# Antibody Fv variants against the flagellar protein FlgN

Target, flagellar protein FlgN: MAELERVLGAMNQINDRMLIAVRMVGEERNRQILTLRHDFATETGNLIGLLPGEKRLAARPQVFTEFQDRLAVIRRMLASHQSKWTIDDINRRRSEYLDSTRAVHGSIAEYLSWARKALRVH

Starting Fv, with heavy (HC) and light (LC) chains each numbered sequentially: VH: QVQLVQSGAEVKKPGASVKVSCKASGYTFTNHFIHWVRQAPGQGLEWMGYILPGNGDTKYAQNFQDRVTMTRDTSISTAYMELSRLRSDDTAVYYCARFAFSSGKSGGKDYWGQGTTVTVSS VL: DIVMSQSPSSLSASVGDRVTITCKSSQSLYLEILERNALAWYQQKPGKSPKLLIYWASKRGSGVPDRFSGSGSGTDFTLTISSLQPEDFATYYCQQSYDAFTFGQGTKLEIK

Computed backbone of the complex, before any changes:
């Protein structure tokens, strides 16, 4: 219970920090992006491990399925975005990178908001 | 391709138990609910319950609560339904199913086993 | 317990006819967090497993012909077949998945 809420909160904070970090310049931006990518992946793994044991979702198969489906969508979007945008690509096409980042991390924010709401509804 | 293959027909006497198996293939067995539905001769469909194979969580229909046990063996991707204290009115075709709206990836398509005929007679 | 009531329990119709079947639930099937109605329609032919036609009240299942449509919300739902074909003579069930997975009693559609 509390661990699932912590993980979702951490993912939300990391998501917000990514939007700030991508506006930085130089090697500090590169370090922040890579660190935040790693931290988000870690908490996503924690989320995936916690979901099967969450009774609030398992008692409602349609909600359980939707939680998983929406997570899979944002994971595919993020993986595609990160594969396309290496540090070198970011440097070469910064404006395009920022547009893509806002779209992907906006979708992640929507998922996290929905997910936290879904856990409050019984 | 997704398949659910059930065990063969059974003939039982009143008071016995029956255990029907449902072997799944073509998808990640642990991620999708398996439902059990029966149909007595000339009658409608009757939902019996479900299991989430990843953690073994179950929910049973009220009128089967005291007599049904749903289990699984994840090593062979097989779900089981055991019905005890059989009566003649338990004579039916028993189906396992993966419903579309409880499916994470393929909304719009359900999968049903071929059915297992259980005959309870003296 | 959510009770599902279908009507009619049987009907006769000819190829080419437009047919409607109704399903009523004892309480709303609207799942607010998903913004969807937890209702499905199934077709079953003798000796065969049921086949999904409609889910979330109005979405056609994979490979389901356009002549099948679903409508309604809350407690009142309708399955419509716009022009019957010979292969459509079967029994039709609604199913709620709001709480548990209760089926309606079925509607048998026969050739006139």

All structures and binding outcomes described here were predicted by computation, not measured.

## The heavy-chain loops

With HC T30L, the Fv was predicted to bind the target about as well as the starting design. Neither threonine nor leucine at this CDR-H1 position kept a stable contact with the target, and the mutation was not retained.

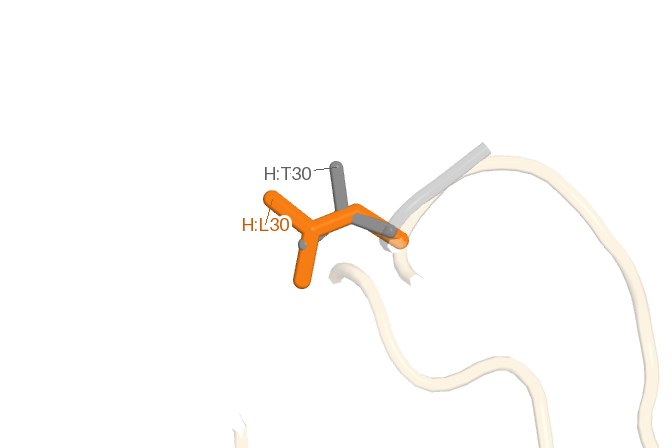
HC T30L, with the old side chain in gray and the new in orange; target residues, blue in other close-ups, are too distant to be drawn. In every panel, a dashed line is a polar contact in that particular model; the text goes by what most predictions agree on, which may be fewer bonds.

The HC F101W variant was modelled to bind about as tightly as the starting design. Both aromatic side chains in CDR-H3 rested against target Q62, and the larger ring found no new partner. Phenylalanine stayed.

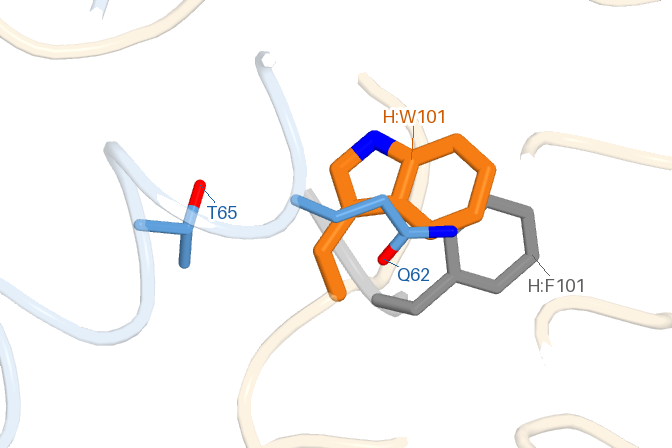
HC F101W beside target Q62 and T65.

For HC D57E, the predicted effect on binding was neutral. Aspartate at this CDR-H2 position only grazed target A58, while the longer glutamate packed against it. Extra reach with the same charge was apparently not enough to matter, and the mutation was set aside.

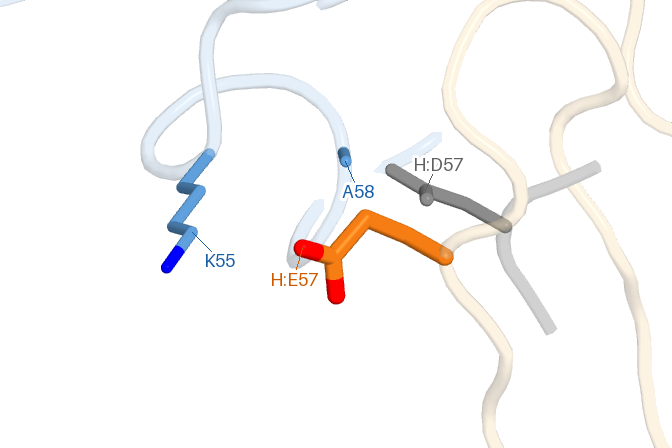
HC D57E with target K55 and A58.

HC Y50F was expected to be neutral for binding relative to the starting design. The CDR-H2 tyrosine lay against target P61 and hydrogen-bonded to the backbone of target A58. Phenylalanine kept only the proline contact, suggesting that the hydroxyl was dispensable here. The design remained unchanged.

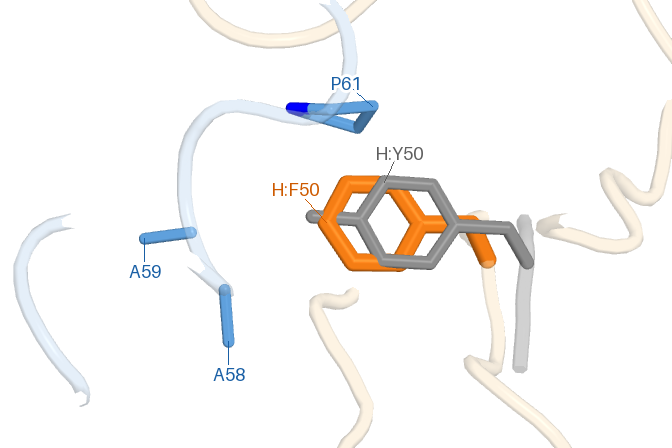
HC Y50F with target A58, A59 and P61.

## CDR-H2, CDR-H3 and CDR-L1

When HC N55L, HC S103N and LC L34S were made together, the Fv was predicted to bind worse than the starting design. Originally, HC N55 hydrogen-bonded to the backbone of target P52, HC S103 brushed target D69, and LC L34 packed against target Q62 and E66. The variant could not be placed reliably on the target, so its contacts were unknown. Removing the asparagine amide or the light-chain leucine's bulk may have been costly, but no single mutation could be blamed. None was kept.

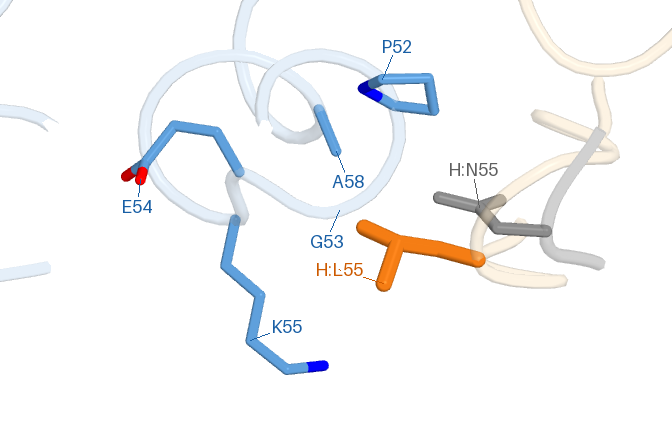
HC N55L with target P52, G53, E54, K55 and A58.

The variant combining HC Y50L, HC K105Y and LC L34H was computed to bind far less tightly than the starting design. It replaced the ring that lay on target P61, a CDR-H3 lysine with no lasting contact, and the leucine against target Q62 and E66. Its pose was also uncertain, and it was discarded. This variant and the previous one both removed LC L34, which hinted at a role for that leucine without isolating it.

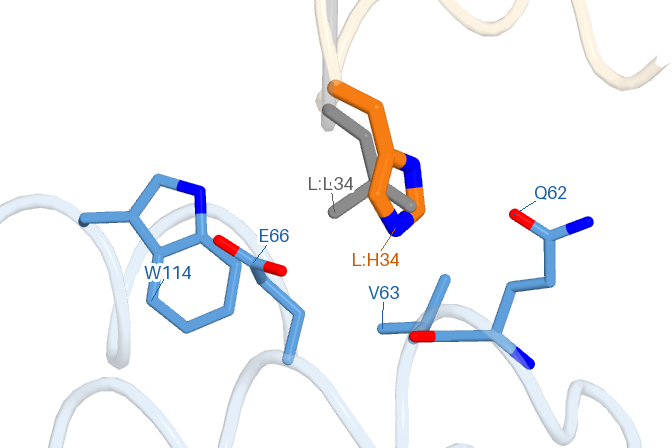
LC L34H, with the variant laid onto the earlier design's pose, near target Q62, V63, E66 and W114.

## The target helix around A58 and P61

For HC F33L, the predicted verdict against the starting design was unfavorable. Phenylalanine in CDR-H1 spanned target P61 and F64, whereas leucine reached only P61. A flat ring probably suited the neighboring proline and phenylalanine better than a branched side chain, and leucine was not adopted.

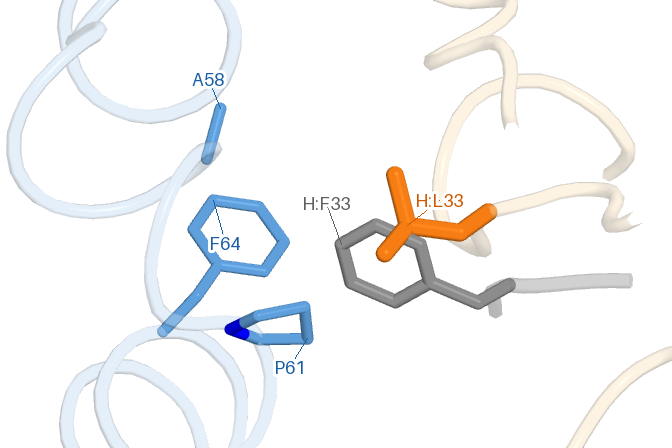
HC F33L with target A58, P61 and F64.

HC F33H was expected to benefit binding relative to the starting design. Histidine preserved the packing against target P61 and F64, and it also contacted target A58 and hydrogen-bonded to its backbone. Nearby, the backbone of HC N31 gained a hydrogen bond to target Q68. The imidazole appeared to supply both a flat face and a polar nitrogen that phenylalanine lacked. This variant became the best design so far.

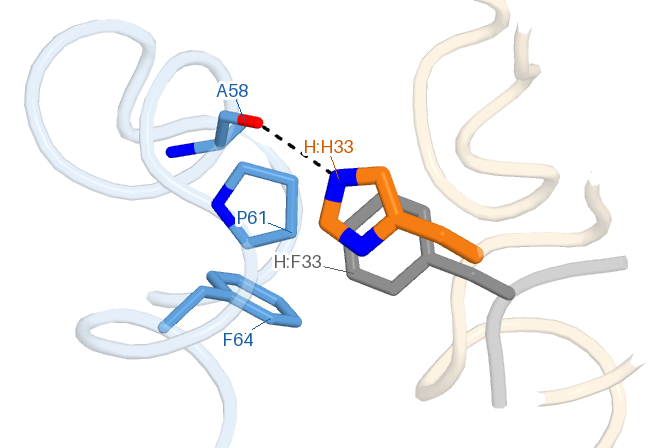
HC F33H with target A58, P61 and F64.

With HC D57F added, the Fv was predicted to bind better than the best design so far. In that design, the aspartate formed a salt bridge with target K55. Phenylalanine gave this up and lay across target A58 and A59. Alanines leave room for a ring to approach a helix closely, and covering them may have been worth more than the charge pair. The mutation was carried forward with HC F33H.

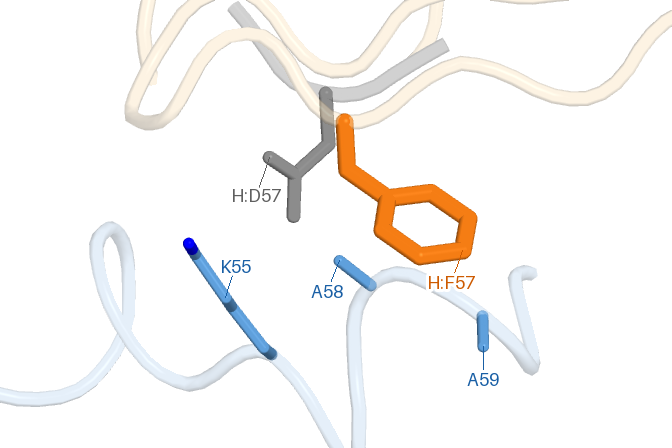
HC D57F with target K55, A58 and A59.

The LC F101Y variant was modelled to bind about as tightly as the best design so far. Either ring in CDR-L3 sat against target P61. Elsewhere, the backbone of HC S103 gained a hydrogen bond to target E66, while LC L31 lost its contact with target Q62. These shifts may have offset each other, and tyrosine was not kept.

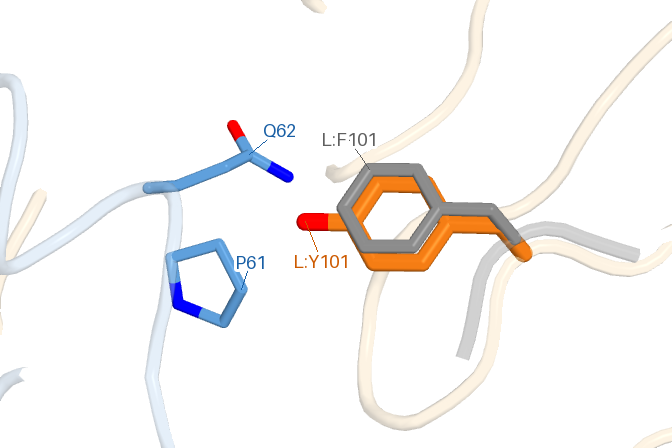
LC F101Y beside target P61 and Q62.

For HC H33R, the predicted effect was strongly unfavorable compared with the best design so far. Arginine still touched target P61 and F64, but lost histidine's packing and hydrogen bond at target A58. HC Y50 also lost a hydrogen bond it had been making to the target A59 backbone, and HC L52 came away from target A58. LC R36 no longer sat near the like-charged target R70, but this evidently did not compensate. The long, charged side chain probably fitted poorly where a compact ring had served, and histidine stayed.

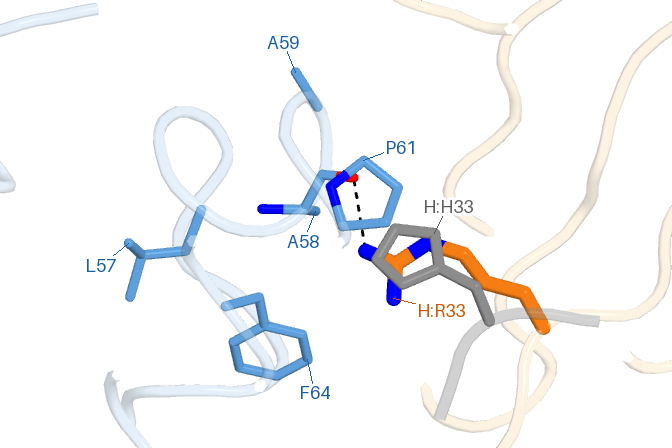
HC H33R with target L57, A58, A59, P61 and F64.

LC F101W was expected to be neutral for binding relative to the best design so far. Tryptophan kept the contact with target P61 and extended to target Q62, while HC S102 gained packing against target D69. The contacts did not explain why these additions brought no benefit. The position seemed tolerant of different aromatic rings, and phenylalanine was retained.

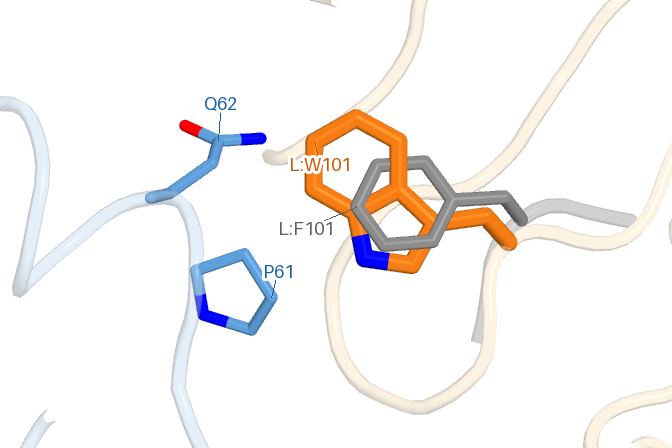
LC F101W beside target P61 and Q62.

## Heavy-chain contacts from target P52 to V73

When HC T30L, HC G104I and HC D110S were introduced together, the Fv was predicted to bind better than the best design so far. HC position 30 only skimmed target P52 before and after, and HC position 110 made no persistent contact in either form. In CDR-H3, isoleucine replaced a glycine that had no stable partner and packed against target D69, R70 and V73. HC N31 gained a further hydrogen bond to target Q68, and LC W56 took over from HC F101 in contacting target Q62.

The isoleucine was the most plausible contributor, since it could cover the valine and the carbon portions of the charged side chains, but it was not tested alone. All three mutations were carried forward.

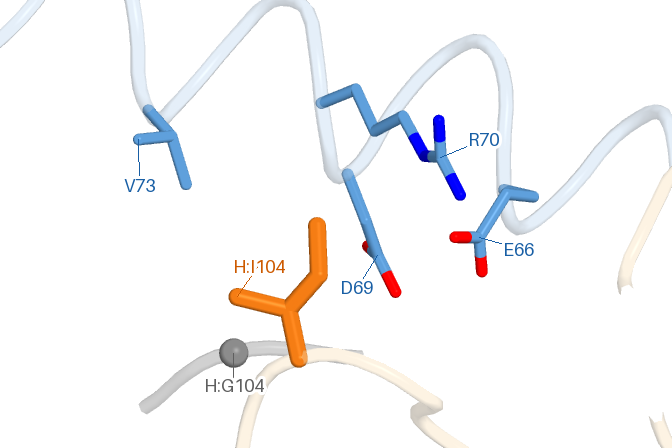
HC G104I with target E66, D69, R70 and V73.

The HC L52S variant was computed to bind about as tightly as the best design so far. Leucine in CDR-H2 contacted target A58 and F64, and serine kept only A58. Hydrogen bonds from HC N31 to target Q68 and from HC N55 to the target P52 backbone disappeared, while HC L30 settled against P52. The contacts did not show why these losses were tolerated. Leucine remained.

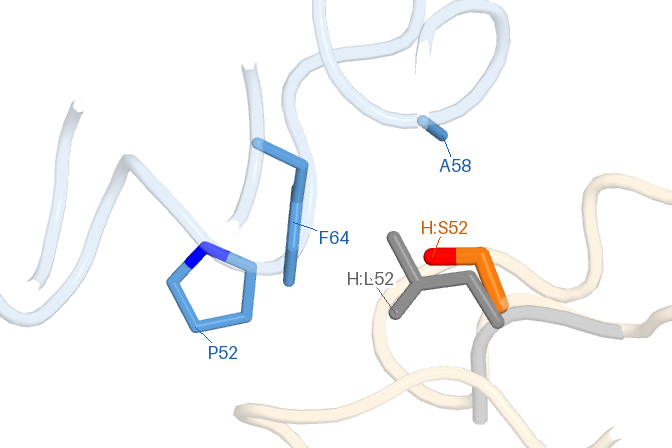
HC L52S with target P52, A58 and F64.

For HC H33T, HC G54H and HC F57L together, the predicted verdict was strongly unfavorable against the best design so far. Threonine held none of histidine's contacts with target A58, P61 and F64, and leucine kept target A58 but not A59. The new HC H54 packed against target P52, which glycine had scarcely reached. HC N31 lost a hydrogen bond to target Q68, HC Y50 lost its bond to the target A59 backbone, and HC L52 left target A58. Removal of the ring at HC position 33 was a likely cause, in line with the leucine and arginine variants there, although the effects could not be separated. The variant was dropped.

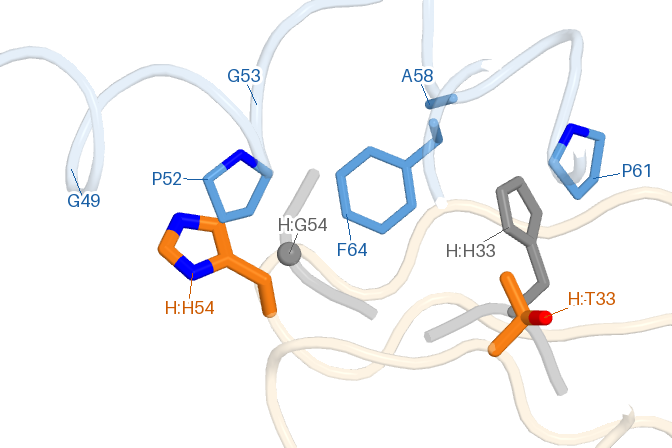
HC H33T and HC G54H with target G49, P52, G53, A58, P61 and F64.

HC S102T was expected to be neutral for binding relative to the best design so far. Both residues offered a hydroxyl from CDR-H3, and both hydrogen-bonded to target D69. LC W56 exchanged its packing against target Q62 for a hydrogen bond, and HC I104 lost contact with target R70. Serine was kept.

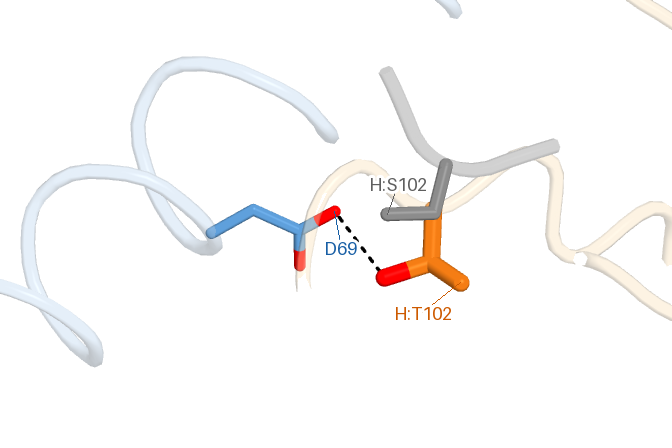
HC S102T beside target D69.

## CDR-L1 and the helix bearing target W114

With LC I33L, the Fv was predicted to bind about as well as the best design so far. Leucine preserved the backbone hydrogen bond to target W114 and the packing against target W114, K117 and A118, and it also reached target V63. The two hydrophobic isomers appeared interchangeable, and the mutation was not adopted.

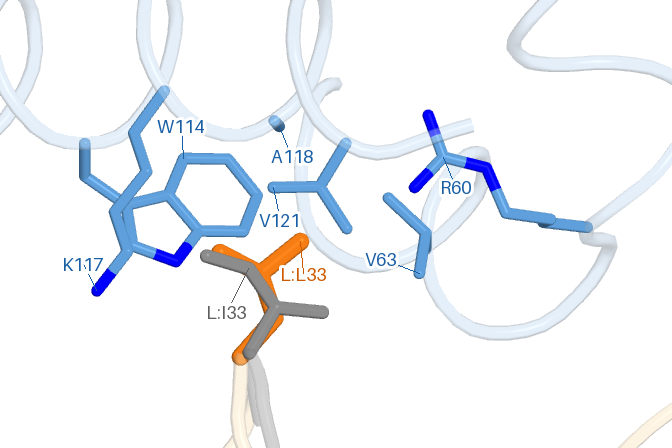
LC I33L with target R60, V63, W114, K117, A118 and V121.

## The complete interface

The best design overall carried HC T30L, F33H, D57F, G104I and D110S. It was predicted to bind far better than the starting Fv, and its interface was modelled with confidence.

Final design: VH: QVQLVQSGAEVKKPGASVKVSCKASGYTFLNHHIHWVRQAPGQGLEWMGYILPGNGFTKYAQNFQDRVTMTRDTSISTAYMELSRLRSDDTAVYYCARFAFSSIKSGGKSYWGQGTTVTVSS VL: DIVMSQSPSSLSASVGDRVTITCKSSQSLYLEILERNALAWYQQKPGKSPKLLIYWASKRGSGVPDRFSGSGSGTDFTLTISSLQPEDFATYYCQQSYDAFTFGQGTKLEIK

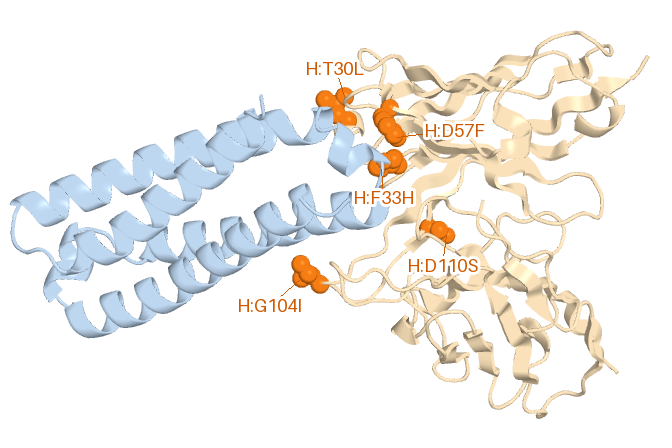
The final complex, with the target in pale blue, the Fv in pale orange and the side chains that differ from the start as orange spheres.

The predictions favored rings against the target patch formed by A58, A59, P61 and F64. The clearest preference was at HC position 33, where histidine combined flat packing with a hydrogen bond to the target backbone. At HC position 57, phenylalanine was preferred to aspartate, even at the cost of a salt bridge. HC position 50 and LC position 101 accepted each aromatic residue tried against target P61.

Around this patch, the favored design placed aliphatic side chains at HC position 104 against target D69, R70 and V73, at LC position 33 against target W114, and at LC position 34 against target Q62, V63 and E66. The evidence for HC I104 and LC L34 came only from combined mutations. Polar target residues had polar partners: Q68 with HC N31, D69 with HC S102, E66 with HC S103 and LC R36, and Q62 with LC S97.

The predictions argued against leucine and especially arginine at HC position 33 and, less certainly, against threonine there or a polar replacement for LC L34. Swaps between similar side chains generally left predicted binding unchanged, even when they added a contact.